The target is a DUF4258 domain-containing protein from Polaribacter. Its binding site is largely helical, with contributions from a strand and several loops.

Target sequence: MLIKRIGYYLVGLSIGSVAVYFFWQKKDASFDYGMDARTLKTIRIRKRLFSEEAKIAMEKYNIDTLKISTILYTGDVDFGKGNPRQKPCAEYYVTGKKELENVNLIIKRCDSTATIEKVIVD

Starting nanobody sequence: QVQLVESGGGLAQAGGSLRLSCAASGRISSNYNFAWFRQPPGKEREFVAAGSWSTGSTYYADSVKGRFTISRDNAKNTVYLQMNSLKPEDTAVYYCAAFPDYPTDGEDGEPYWGQGTQVTVSS

Structure prediction before any mutation:
């Protein structure tokens, strides 16, 4: 009796899970692809520092670390701005999306650190 | 290894409610944020809501503000998404994510993702 009920539950879960798993597999790659995504990944994995100018702007505009991290996972890199080829540390211009589209970051990425140099709120 | 497991998805009527849960099985550093994303049929994955584990700060996509609430239960190591006033446009696979503000303790700073839970809202 109980085993049959558990069996029906597991079958129902399996059917729903297959559909979810299929869609997840097809779309997971797009989240990780693109030059923007790879650049943002190199920034995210580094020790994150904040300049004094960035801290002041963050307090002034109520931009907390949650919003910064959200931009680094979902935002865009504008390679036409910044200095991506600069040595020894590259400089990237990163824009937020949607609700964070008015927030822009200037980020200095070095060998072991990524510094949020400026937070620009339009 | 940390695994995120979503639950609470299913079928709802327009105007109805669902509560999604995301339980973490393992240690997640307090510097992590938690988030919900969704992938509507045939569309790209989109941001829904995020919250800070340590401060309780929250942030919502405009399309869900006032209808959805993200919350946490630190004792259960669980994140919730309360979805009210559901619309057919909310139909999607909902994914839980955890992502750090900074890597610690040998972590590589990559986000953890759940496998997703289907939410279907009928008119």
């Amino acid at each position: 009796m109980l085993i049959k009920r558990i069996g029906y539950y597991l079958v129902g879960l399996s059917i729903g899970s297959v559909a979810v798993y299929f869609f997840w597999q097809k779309k997971d790659a797009s989240f990780d692809y693109g030059m923007d995504a790879r650049t943002l990944k190199t920034i995210r994995i580094r020790k994150r520092l904040f300049s004094e100018e960035a801290k002041i702007a963050m307090e002034k505009y109520n931009i907390d670390t949650l919003k910064i991290s959200t931009i680094l996972y979902t935002g865009d890199v504008d390679f036409g701005k910044g200095n991506p080829r600069q040595k020894p540390c590259a400089e990237y211009y990163v824009t937020g999306k949607k609700e964070l589209e008015n927030v822009n970051l200037i980020i200095k990425r070095c060998d072991s650190t990524a510094t949020i140099e400026k937070v620009i709120v339009d | 290894q940390v695994q995120l497991v979503e639950s609470g998805g299913g079928l709802a009527q327009a105007g109805g409610s669902l509560r999604l849960s995301c339980a973490a099985s393992g240690r997640i550093s307090s510097n992590y944020n938690f988030a919900w994303f969704r992938q509507p049929p045939g569309k790209e994955r989109e941001f829904v809501a995020a919250g800070s584990w340590s401060t309780g700060s929250t942030y919502y996509a405009d399309s869900v503000k006032g209808r959805f609430t993200i919350s946490r239960d630190n004792a259960k190591n669980t994140v919730y998404l309360q979805m009210n006033s559901l619309k057919p446009e909310d139909t999607a696979v909902y994914y839980c994510a955890a992502f750090p503000d900074y890597p610690t303790d040998g972590e590589d700073g990559e986000p953890y993702w759940g496998q997703g839970t289907q939410v279907t809202v009928s008119s």

No affinity measurements stand behind this account; structures and outcomes alike are predictions. Numbering runs sequentially along each chain, not by an antibody scheme.

Initially, the binder's CDR3 meets target Y73 through F99, G109 and P111, while binder D101 hydrogen-bonds to target R48, T65 and S69. Binder N33 and A50 rest against target L66. Each mutant is made from, and compared with, the best binder so far, called the baseline.

## Mutant 1: G109->A

Applied to this binder, G109->A is predicted to be detrimental to binding. The glycine's backbone hydrogen-bonds to target Y73, whereas the alanine mutant cannot be placed reliably. CDR3 may need a backbone shape that glycine adopts most easily.

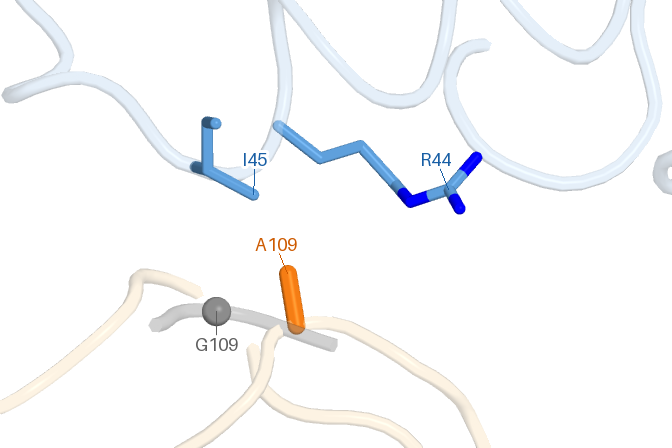
G109->A near target R44 and I45, with the old side chain gray, the new one orange and target residues blue. Here and below, any dashes link polar atoms that lie close in one sampled model; only those that persist from model to model count as bonds in the text.

## Mutant 2: G51->K + S57->D

The predicted outcome of G51->K + S57->D is a loss of binding. In CDR2, G51 grazes target L66 and S57 hydrogen-bonds to target D64; the mutant has no dependable docking position. Aspartate might repel D64, or lysine might be too bulky, but their effects cannot be separated.

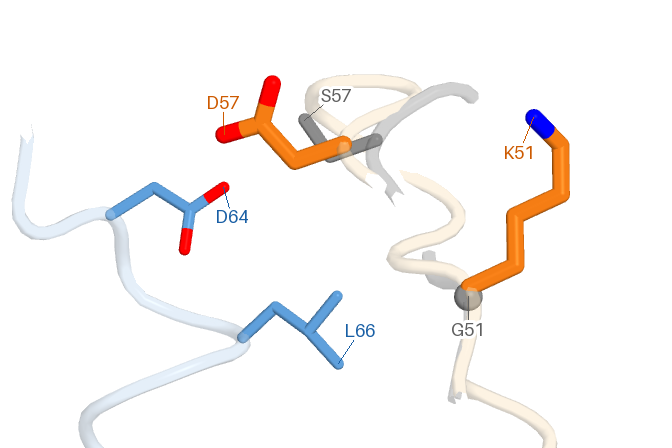
G51->K + S57->D laid onto the baseline pose, with target D64 and L66.

## Mutant 3: G106->S

G106->S is expected to leave the binder about as potent as the baseline. Neither residue at this CDR3 position makes a lasting target contact, which probably explains the indifference. The mutation is not kept.

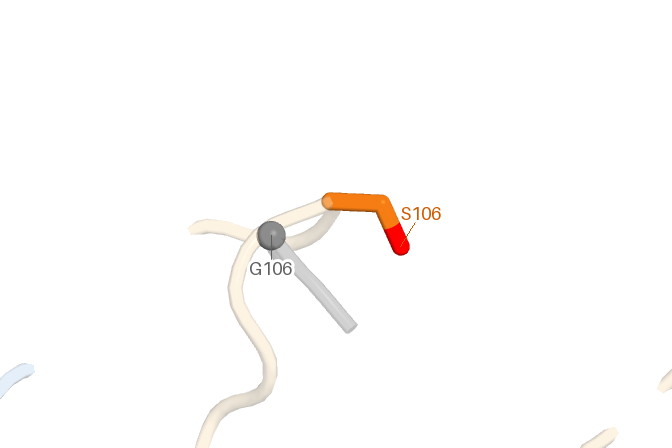
G106->S, with no target residue close enough to draw.

## Mutant 4: N33->E + P111->A

N33->E + P111->A is predicted to harm binding. Binder N33, in CDR1, lies against target L66, and P111 against target Y73; the mutant's placement is uncertain. Either a charge beside leucine or reduced packing against tyrosine could be responsible.

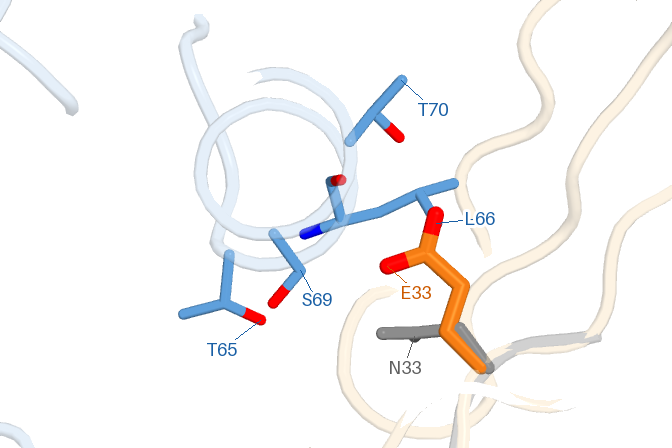
N33->E laid onto the baseline pose, with target T65, L66, S69 and T70.

## Mutant 5: G51->N

The computed outcome of G51->N is no real change in binding. Asparagine brushes target L66 just as glycine does. The binder shifts and its framework E46 gains a salt bridge to target K98, without net benefit, so G51 stays.

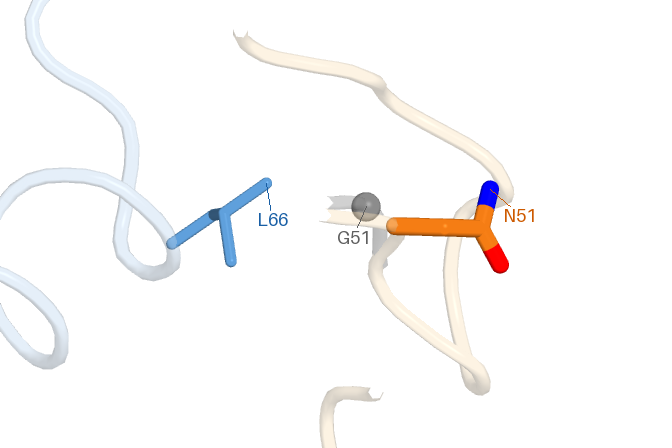
G51->N beside target L66.

## Mutant 6: G109->L

G109->L is expected to make the binder less potent. Where glycine offers a backbone hydrogen bond to target Y73, leucine yields no convincing complex. With both a small and a large side chain unfavorable, glycine's flexibility or compactness seems to matter.

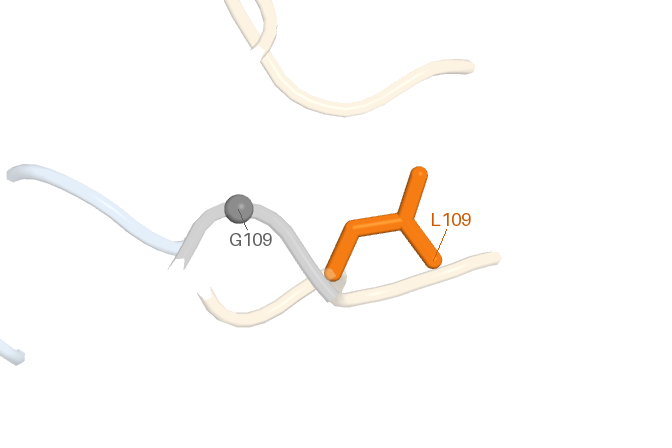
G109->L, with no target residue near enough to show.

## Mutant 7: E107->D

Applied here, E107->D is predicted to be neutral for binding. Neither acidic side chain engages the target steadily from this CDR3 position. Binder F99 picks up contact with target T70, but the starting design remains the baseline.

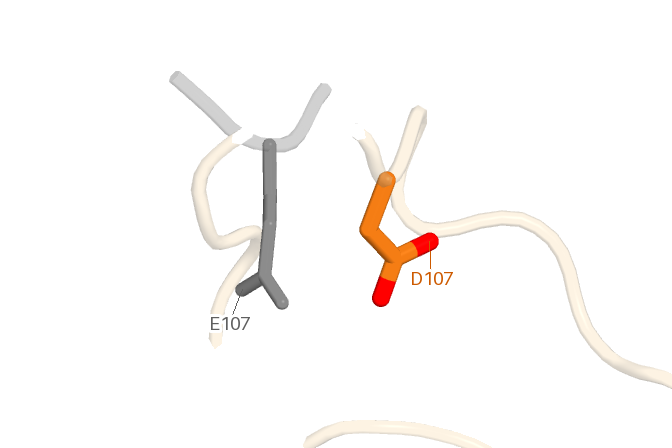
E107->D, with no target residue within drawing range.

## Mutant 8: P111->M

The predicted outcome of P111->M is a large gain in binding. Methionine keeps proline's contact with target Y73, and its longer, flexible side chain may fit the ring better. Binder Y59 also gains packing against target L66 and T70 and a hydrogen bond to T70, while binder G109 loses its bond to Y73. This mutant becomes the baseline.

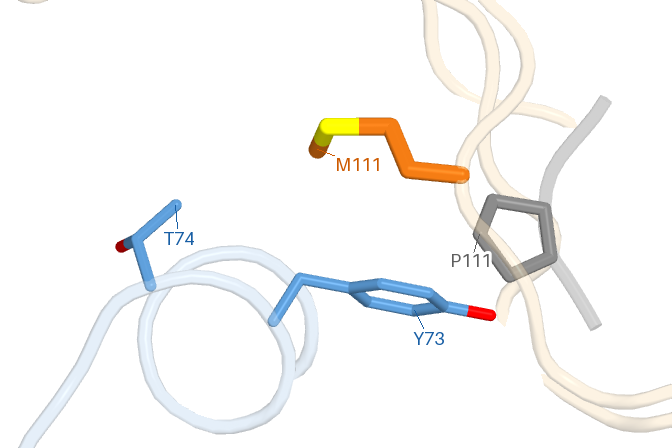
P111->M beside target Y73 and T74.

## Mutant 9: N33->D + A50->V

N33->D + A50->V is expected to make the binder far less potent. Both original residues lean on target L66, and the mutant finds no reliable orientation. This echoes the earlier acidic substitution at position 33, but neither is tested alone, and crowding by the branched valine is also plausible.

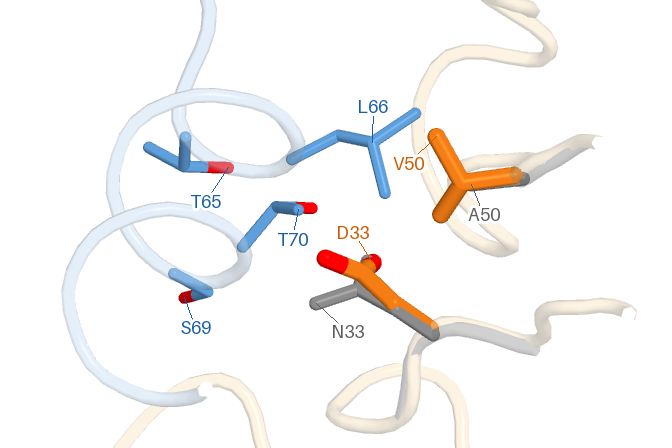
N33->D + A50->V laid onto the baseline pose, with target T65, L66, S69 and T70.

## Mutant 10: S52->I + G109->F

S52->I + G109->F is predicted to be highly detrimental to binding. In this baseline, S52 of CDR2 skims target L66, and the G109 backbone bonds to target R44. The mutant's contacts cannot be assigned with confidence. Earlier results make losing glycine the likelier cause, though isoleucine may contribute.

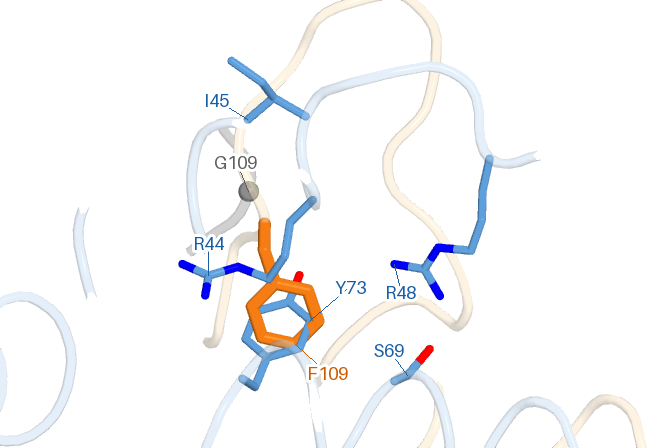
G109->F laid onto the baseline pose, with target R44, I45, R48, S69 and Y73.

## Mutant 11: A50->Y + D108->Q

The modelled outcome of A50->Y + D108->Q is a large loss of binding. Binder A50 sits against target L66, while D108 only brushes target K41 and I45; no trustworthy complex emerges afterward. Tyrosine may overfill alanine's space, or removing a negative charge near K41 may be costly.

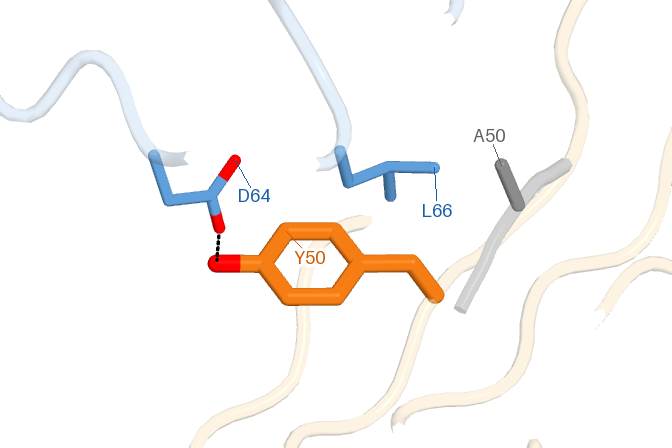
A50->Y near target D64 and L66.

## Mutant 12: F99->L

F99->L is expected to leave the binder far less potent. Phenylalanine spans target S69, T70 and Y73, whereas leucine holds only Y73. Binder Y59 also loses its contacts with target L66 and T70. A broad, flat ring seems to cover this helix better than a smaller, branched chain.

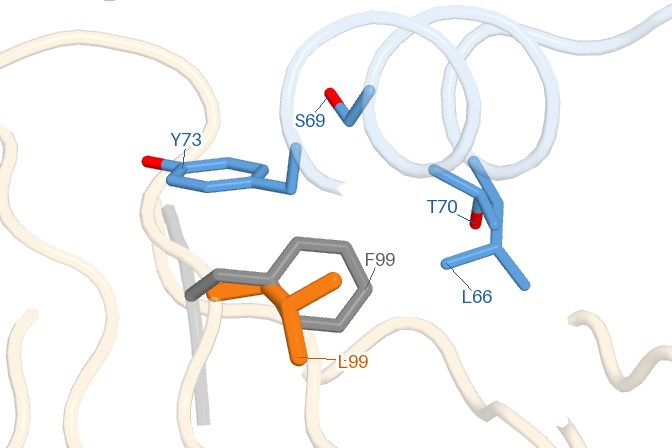
F99->L with target L66, S69, T70 and Y73.

## Mutant 13: F99->Y

F99->Y is predicted to be highly beneficial for binding. Tyrosine preserves the packing against target S69, T70 and Y73 and adds a hydrogen bond to T70, suggesting that a ring with a hydroxyl suits this partly polar patch.

Elsewhere, binder N33 gains a hydrogen bond to target S69, and binder D101 packs against target T65. Binder Y59 trades target L66 and T70 for target E99. Since F99->L loses the same Y59 contacts, their loss alone is unlikely to explain that result. Y99 joins M111 in the baseline.

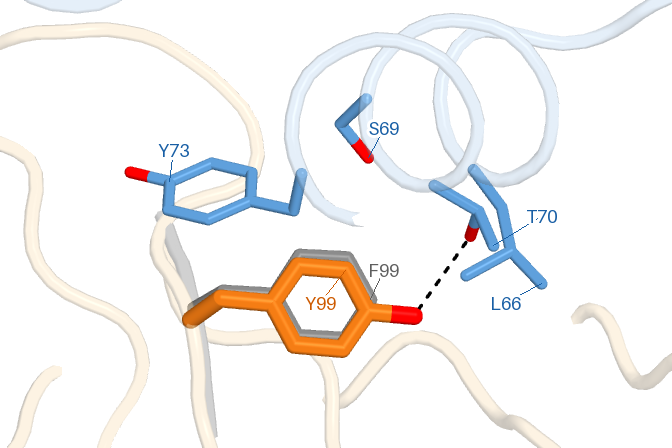
F99->Y with target L66, S69, T70 and Y73.

## Mutant 14: Y102->Q + E107->D

The computed outcome of Y102->Q + E107->D is a gain in binding. In CDR3, Y102 grazes target R48, while Q102 also lightly meets target F50 and T65. D107 brushes target I45 and Y73, where E107 has no steady partner. Such faint contacts do not clearly explain the gain. E107->D alone is predicted to be neutral, but on an earlier baseline, so credit stays with the pair. Both are carried forward.

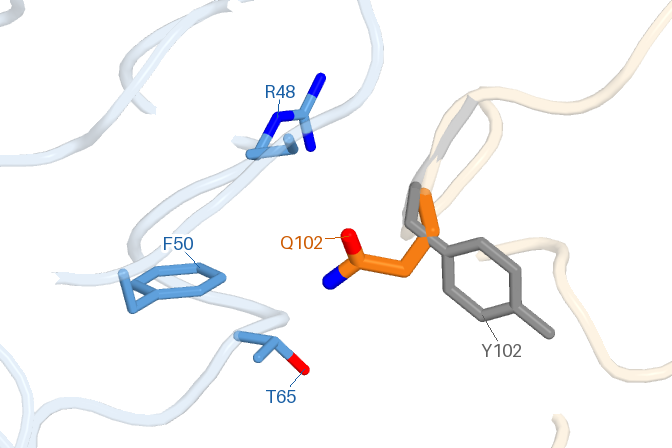
Y102->Q with target R48, F50 and T65, the old binder laid onto the new pose.

## Mutant 15: Y99->R

Y99->R is expected to render the binder far less potent. Tyrosine covers target S69, T70 and Y73 and hydrogen-bonds to T70; arginine leaves the binding mode unresolved. Like leucine, it lacks an aromatic ring, and its positive charge may be unwelcome near target R44.

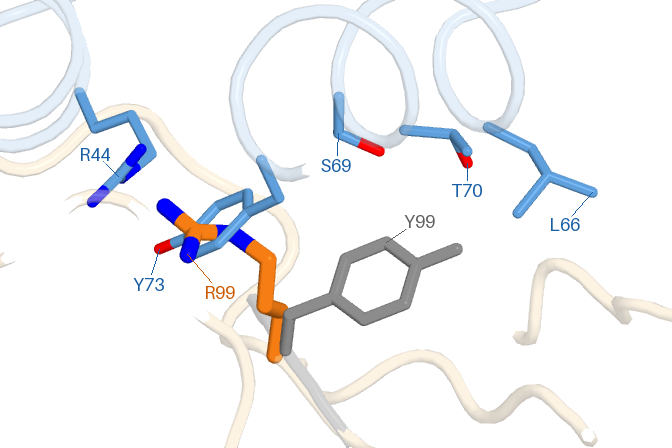
Y99->R laid onto the baseline pose, with target R44, L66, S69, T70 and Y73.

## Mutant 16: D101->Q

D101->Q is predicted to be severely detrimental to binding. Binder D101 bonds through its backbone to target R48, packs against T65, and hydrogen-bonds to T65, S69 and the backbone of L66. With glutamine, no credible arrangement is found. A longer, neutral amide probably cannot reproduce the network around the short carboxylate.

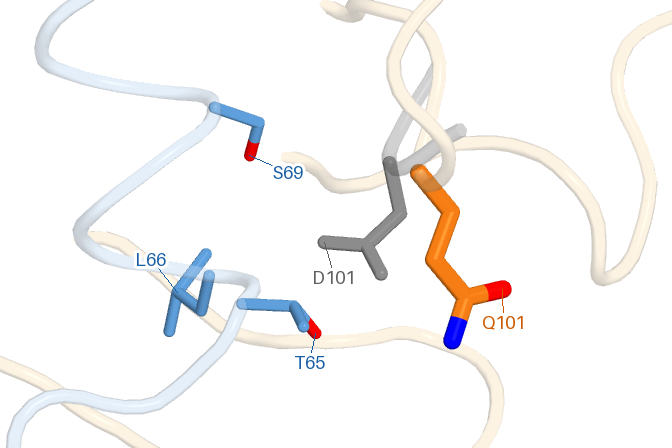
D101->Q laid onto the baseline pose, with target T65, L66 and S69.

## The resulting design

The best design carries F99->Y + Y102->Q + E107->D + P111->M. It has a confidently modelled interface and is predicted to bind far better than the start.

Final sequence: QVQLVESGGGLAQAGGSLRLSCAASGRISSNYNFAWFRQPPGKEREFVAAGSWSTGSTYYADSVKGRFTISRDNAKNTVYLQMNSLKPEDTAVYYCAAYPDQPTDGDDGEMYWGQGTQVTVSS

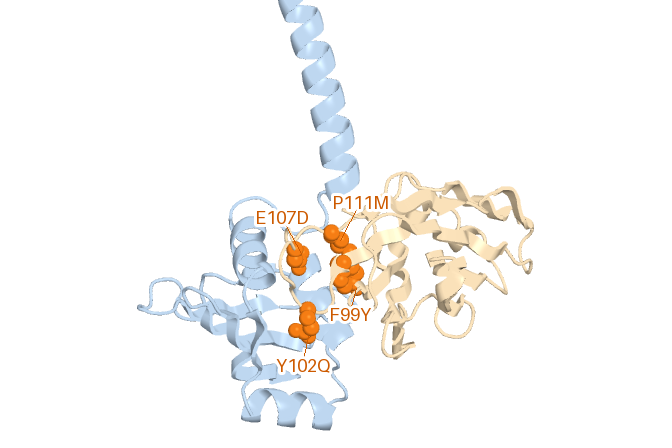
The final complex, with the target pale blue, the binder pale orange and side chains that differ from the start as orange spheres.

## What this target wants

The predictions favor an interface led by CDR3: tyrosine at binder position 99 to cover target S69, T70 and Y73, methionine at 111 against target Y73 and T74, aspartate at 101 for its hydrogen bonds, and glycine at 109 beside target R44. Binder Q102 and D107 are favored as a pair.

Other contacts support the final model but are untested by mutation, including binder E110's salt bridges to target K27 and K41, and framework F37 and W113 against target F31.

The predictions argue against adding a side chain at binder position 109, removing the ring at 99, or putting glutamine at 101. More tentatively, because the evidence comes from paired mutations, they favor keeping binder N33, A50 and S57 small and uncharged where they face target L66 and D64.